Let's begin with a tyrosine. It sits on a helix of our target, a 14-3-3 domain-containing protein, and offers a binder both a ring to lean against and a hydroxyl for hydrogen bonding.

Here is the target: MSVNASSETYLERVGIVDKSREAYQAAFDISTENMQPTHPIRLGLALNFSVFYYEILGSREQACELAKKAFDDAIAELDQLTEDSYKDSTLIMQLLRDNLTLWTSDNTEETEEGREN

And here is our starting minibinder, 66 residues long: MAELLRNMRFAQGAEHDLRVELVEESGDGRKRARVEKQIERLTEVNAITIRLAEELVAAEEAAAAQ

The predicted pose of the binder on its target:
């Protein structure tokens, strides 16, 4: 049975965002069920998912909440860092904090005095 | 771990494509530069996390074959 092609094309575009959200949620859930808060995959998924909320979904508050929780959970369990992964984990944690700083100061700060380099 | 990797590949790829569309729609200025910088940062993170997930899948497959 044929369907309206323009309706299917529109729904495919709207659906890509929703399917991306579903895939991020599924991956994030697997990582939280199977990995410690400091694991680079878990941290990276939290980073990606939070940036998805901020940039694609336009949900600044939810993006900050997700990034903050992931960062705080990792901080609470820093003694679980392993020699094999600590560089990746700390890099991603720093990126989470950088984003939180940017996103919480986005509404008031365009201050840039640091052009001395 | 195969399900994790499959979902990561889909989500990260679809998000990248959506961000490229955002750059094209942002015009010029600080918003565009901000989105472009996020693409760079996410690309670096994705390379790390995808490689690690691929290694986890390979290790599971190697263990099952032992």

Every structure and binding effect we discuss is computed, not measured.

That tyrosine is target Tyr24. The binder's first helix runs across it, while the second lies along target Ile41, Leu47 and Asn48. I'll always flag target residues as such; the others belong to the binder. Each trial makes replacements in the best design so far, which I'll call the baseline.

## Trial 1: Leu18Arg and Arg34Ala

Leu18, on the first helix, rests against target Ile16 and Val17, while Arg34, on the second, has no lasting contact. With Leu18Arg and Arg34Ala in place, the target is predicted to be engaged better than by the starting design. Arg18 only grazes target Arg13, Val17 and Ile56, and Ala34 stays clear, so the contacts don't explain the gain. We carry both forward without crediting either alone.

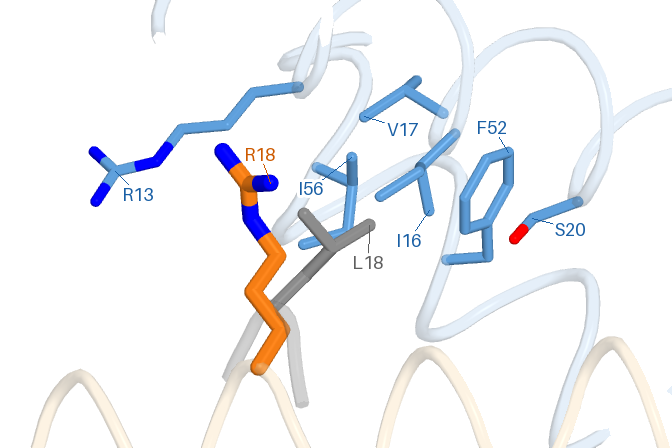
Leu18Arg, with the old side chain gray, the new one orange, and target residues including Arg13, Val17 and Ile56 blue. These views use one predicted model apiece and draw its polar contacts as dashes; the description keeps to bonds found in a majority of the models.

## Trial 2: Glu44Arg

Glu44 lies against target Leu91 from the second helix. The predicted consequence of Glu44Arg for complex formation is a gain. Arg44 keeps that contact, and elsewhere Gln12 acquires a hydrogen bond to target Asn48. Perhaps positive charge suits a target helix carrying Asp88 and Asp98. This replacement joins the baseline.

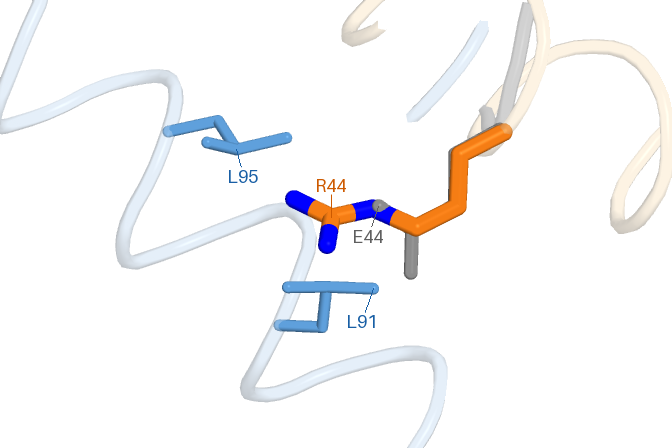
Glu44Arg beside target Leu91 and Leu95.

## Trial 3: Glu15Val

Glu15, on the first helix, hydrogen-bonds to target Tyr24 and nestles against it and target Phe52. Judged against the baseline, the Glu15Val variant's predicted hold is looser. Valine still touches both rings, but its side chain cannot hydrogen-bond, which is probably part of the cost.

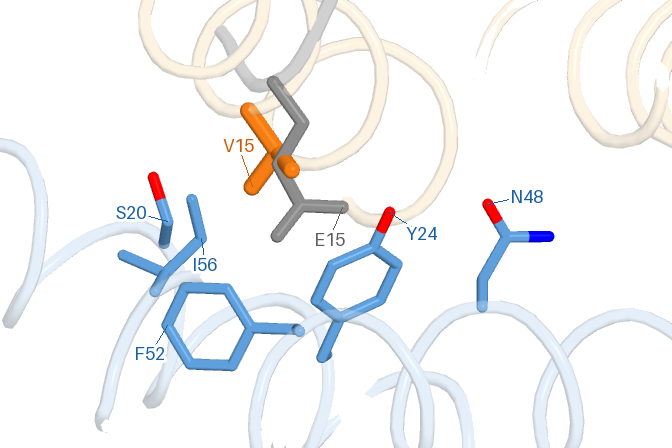
Glu15Val with target Tyr24 and Phe52.

## Trial 4: Met8Leu and Gln38Trp

Met8 sits against target Ile41 and Leu45, and Gln38, on the second helix, hydrogen-bonds to target Glu55. With Met8Leu and Gln38Trp, modelled engagement is far worse than the baseline's. The binder cannot be placed reliably, so we have no new contacts to inspect and cannot apportion the damage.

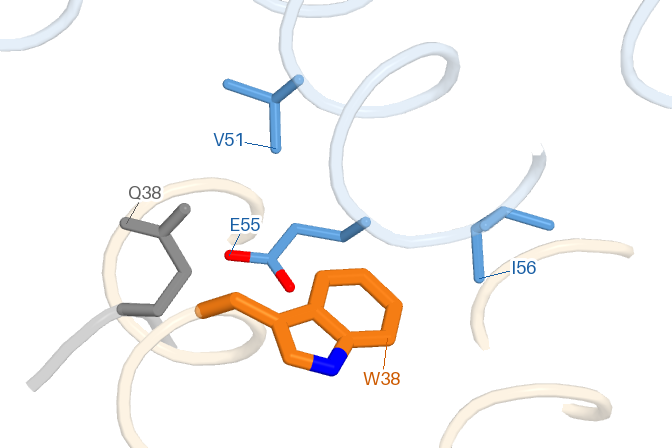
Gln38Trp with target Val51, Glu55 and Ile56.

## Trial 5: Glu15Asp and Leu52Phe

Now we shorten the partner of target Tyr24 and enlarge Leu52, which covers target Pro40 and Ile41. For complex formation, the computed result is a loss. Asp15 retains the bond to the tyrosine, and Phe52 adds target His39, Ser85 and Asp88 to its neighbours. But Gln12 loses its bond to target Asn48 and Val45 leaves target Ile92, suggesting a shifted fit.

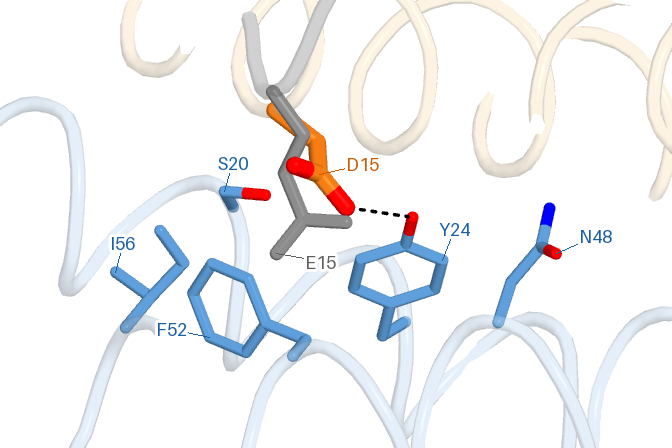
Glu15Asp among target Tyr24, Asn48 and Phe52.

## Trial 6: Arg18Asn

Arg18 merely brushes target Ile56 in the baseline. By comparison, the Arg18Asn variant's expected hold is far looser. Asn18 actually settles against that isoleucine, while the bond from Gln12 to target Asn48 disappears. Arginine's length or charge may matter, but the contacts hardly account for so large a drop.

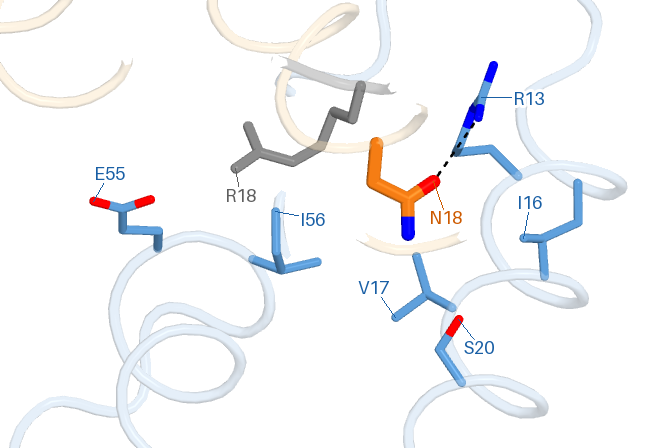
Arg18Asn near target Arg13, Val17 and Ile56.

## Trial 7: Asn7Leu

Asn7, early in the first helix, touches target Ala23. With Asn7Leu in place, the target is predicted to be engaged far worse than by the baseline. Leucine spreads over target Ala23, Ala26 and Ala27, seemingly a good nonpolar match. Elsewhere Phe10 trades target Ser20 for target Ala23, so the cost may be indirect.

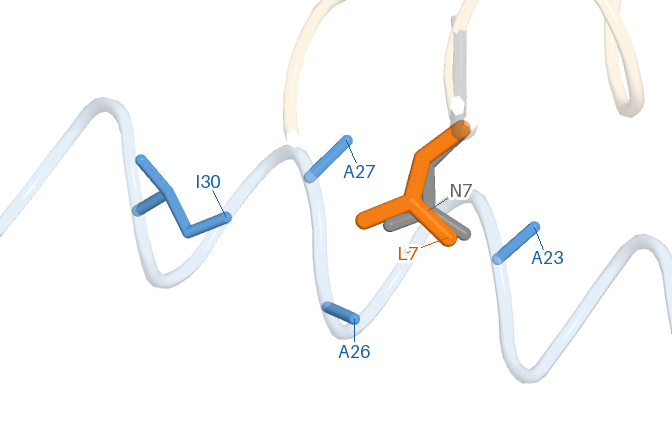
Asn7Leu alongside target Ala23, Ala26 and Ala27.

## Trial 8: Arg19Leu

Arg19, on the first helix, forms a salt bridge with target Glu55. For Arg19Leu, the predicted effect on complex formation is a gain. Leucine lies against target Glu55 and Ile56, and Glu15 now reaches that isoleucine too. Nonpolar packing seems worth more here than the salt bridge, perhaps because exposed charges are already well served by water. We keep Leu19, even though the bond from Gln12 to target Asn48 goes.

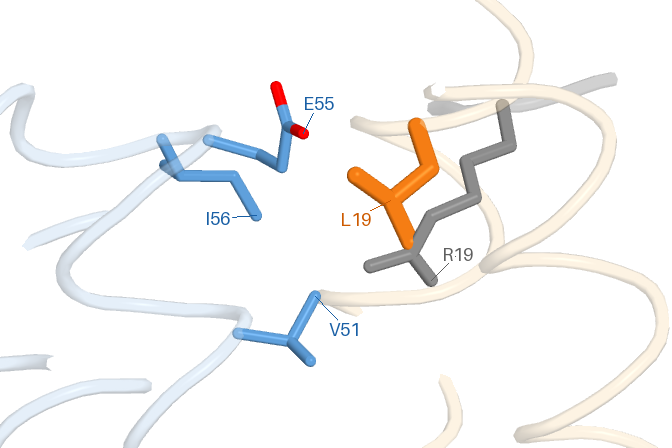
Arg19Leu with target Val51, Glu55 and Ile56.

## Trial 9: Glu15Asp and Ala53Asp

Glu15 now bonds to both target Tyr24 and the backbone of target Phe52, while Ala53 skims target Ile41. With aspartate at both positions, the modelled hold is far looser than the baseline's. Asp15 bonds to target Ser20 and Tyr24 but misses the backbone, and Asp53 finds no stable partner. Shorter reach and a charge beside a nonpolar patch could both contribute.

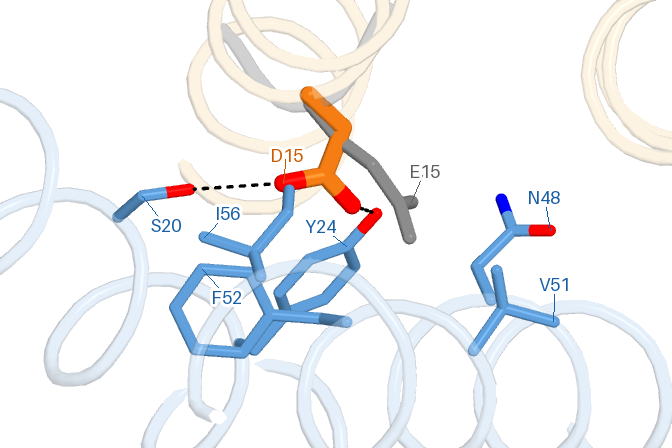
Glu15Asp among target Ser20, Tyr24 and Phe52.

## Trial 10: Leu42Ser and Val45Tyr

On the second helix, Leu42 meets target Leu47, Asn48 and Val51, and Val45 meets target Leu47 and Ile92. With Leu42Ser and Val45Tyr, predicted engagement falls far below the baseline's. Ser42 just grazes target Glu55, while Tyr45 touches target Leu47, Val51 and Leu95 and hydrogen-bonds to target Asn99. Those additions apparently cannot replace the original nonpolar fit.

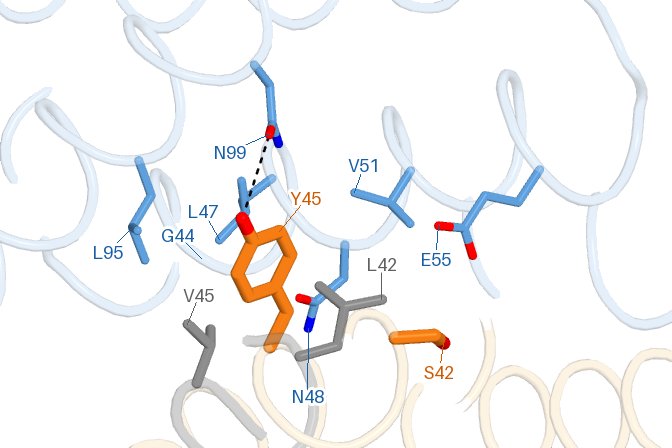
Val45Tyr and Leu42Ser with target Leu47, Val51, Leu95 and Asn99.

## Trial 11: Glu15Asn

Here a shorter, neutral amide replaces the glutamate that links target Tyr24 and Phe52. The computed consequence for complex formation is a loss. Asn15 preserves the packing and the tyrosine bond, but not the backbone bond. That suggests that satisfying the tyrosine isn't enough without glutamate's reach or charge.

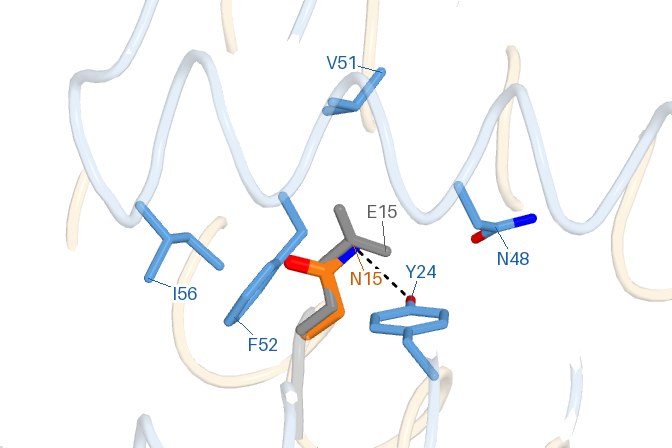
Glu15Asn beside target Tyr24, Phe52 and Ile56.

## Trial 12: Ala14Gly

Ala14 makes only glancing contact with target Ile16 and Ser20. Judged against the baseline, the Ala14Gly variant's predicted hold is neither firmer nor looser. Glycine still brushes the serine, so the missing methyl probably contributes little. The baseline keeps alanine.

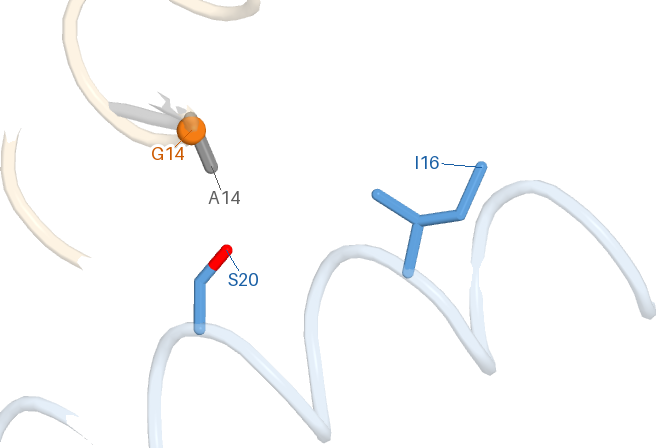
Ala14Gly near target Ile16 and Ser20.

## Trial 13: Asn7Arg

Asn7 currently rests on target Ala23 and Ala27. With Asn7Arg in place, the target is expected to be engaged about as well as by the baseline, which stays unchanged. Arginine covers the same alanines that leucine did on an earlier baseline, so those contacts alone explain neither result.

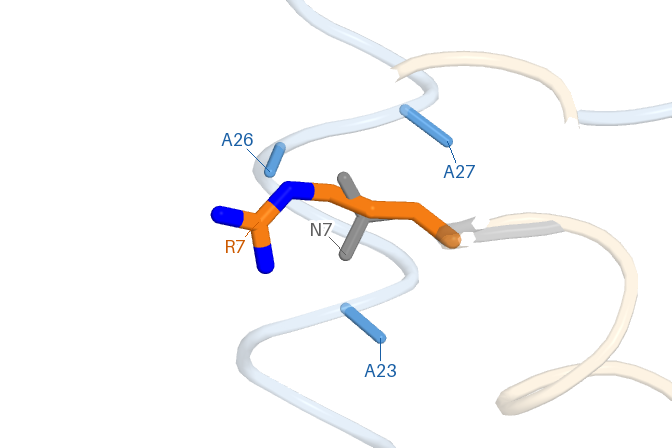
Asn7Arg alongside target Ala23, Ala26 and Ala27.

## Trial 14: Val35Arg and Val45Asp

Both replacements put charges on the second helix, where Val35 skims target Glu55 and Val45 contacts target Leu47 and Ile92. The predicted outcome for complex formation is a large loss. Arg35 has no persistent partner. Asp45 stays by the leucine and makes a backbone hydrogen bond with target Asn48, but leaves the isoleucine. A carboxylate in nonpolar surroundings is a plausible culprit, though it isn't tested alone.

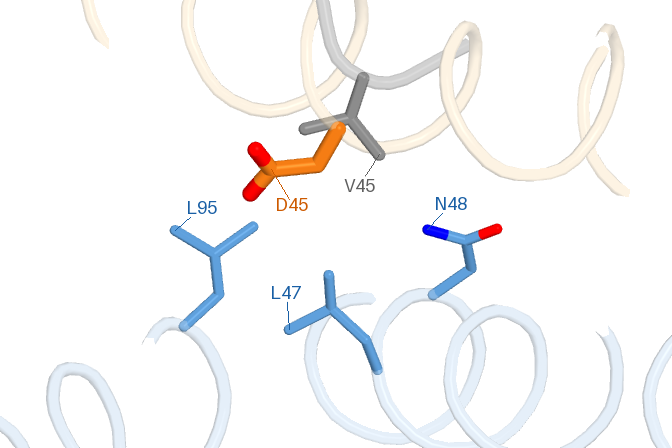
Val45Asp near target Leu47, Asn48 and Leu95, with the old binder laid onto the new pose.

## Trial 15: Glu15Asp and Leu19Met

We change the partner of target Tyr24 together with Leu19, which leans on target Glu55 and Ile56. Against the baseline, this variant's computed hold is looser. Asp15 again keeps the tyrosine bond and misses the backbone of target Phe52, while Met19 moves to target Val51. Either change could be responsible.

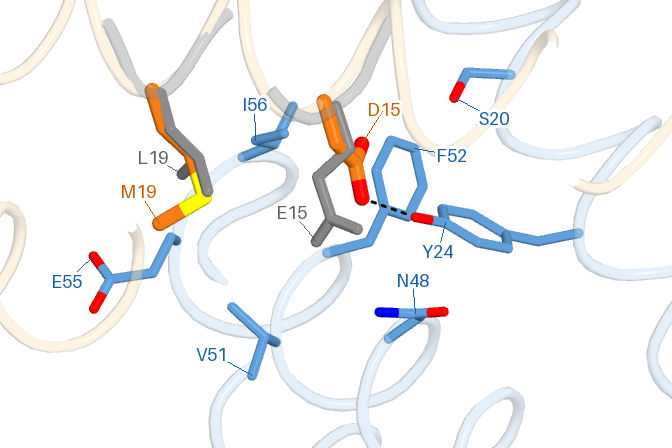
Glu15Asp and Leu19Met with target Tyr24, Val51, Phe52 and Ile56.

## Trial 16: Lys37Leu

Lys37, on the second helix, makes no sustained contact with the target. With Lys37Leu, predicted engagement roughly matches the baseline's. Leucine makes none either, presumably because this position lies outside the interface. Lysine stays.

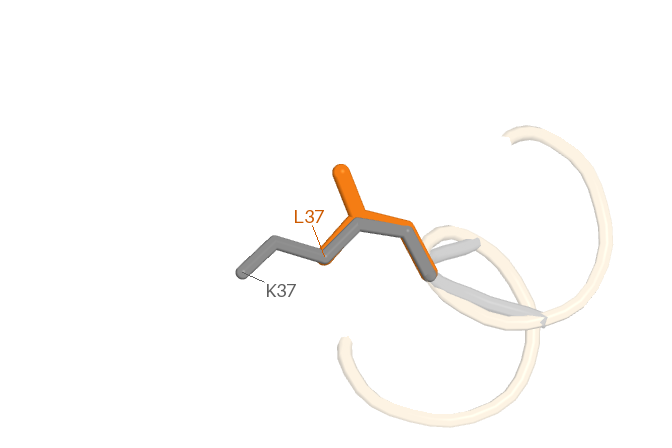
Lys37Leu, with no target residue close enough to draw.

## Trial 17: Asn7Ala

This time we trim the side chain facing target Ala23 and Ala27. Asn7Ala makes essentially no difference to predicted complex formation. Alanine preserves both contacts, suggesting that the amide is dispensable, and the baseline stands.

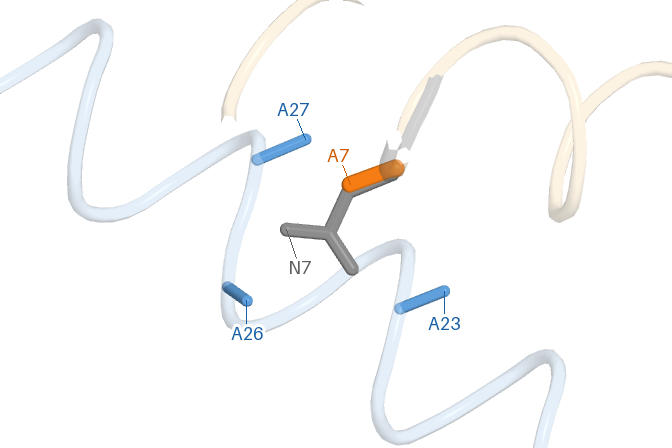
Asn7Ala alongside target Ala23, Ala26 and Ala27.

## What this target wants

The best design carries Leu18Arg, Arg19Leu, Arg34Ala and Glu44Arg, and is predicted to bind far better than the start, with a confidently modelled interface.

Here is its sequence: MAELLRNMRFAQGAEHDRLVELVEESGDGRKRAAVEKQIERLTRVNAITIRLAEELVAAEEAAAAQ

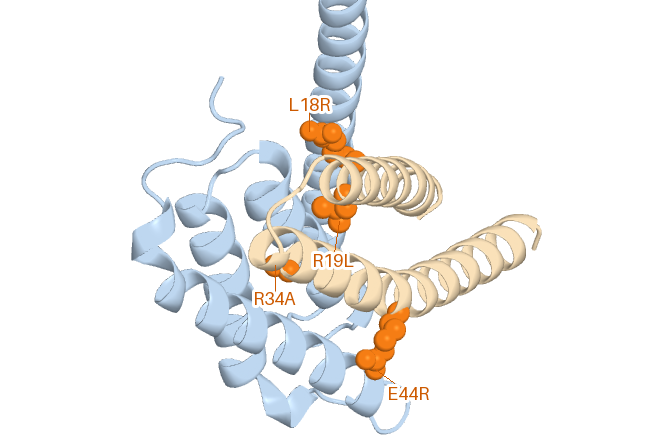
The whole final complex, with the target pale blue, the binder pale orange, and side chains that differ from the start as orange spheres.

So what do the predictions favor? On the first helix, they favor glutamate at 15, reaching target Tyr24 and Phe52. Valine and asparagine fall short, as does every pair containing Asp15. They prefer leucine to arginine at 19, against target Ile56, and strongly prefer arginine to asparagine at 18. Position 14 tolerates glycine, and position 7 accepts alanine or arginine, though leucine there fares badly.

On the second helix, they favor arginine over glutamate at 44, beside target Leu91. Leu42, Val45 and Leu52, together with Met8 from the first helix, cover the nonpolar surface around target Ile41 and Leu47. Our evidence there comes from paired replacements, but the predictions favor keeping those side chains nonpolar and near their present size, and avoiding aspartate at 45 or 53 and bulky rings at 38, 45 or 52.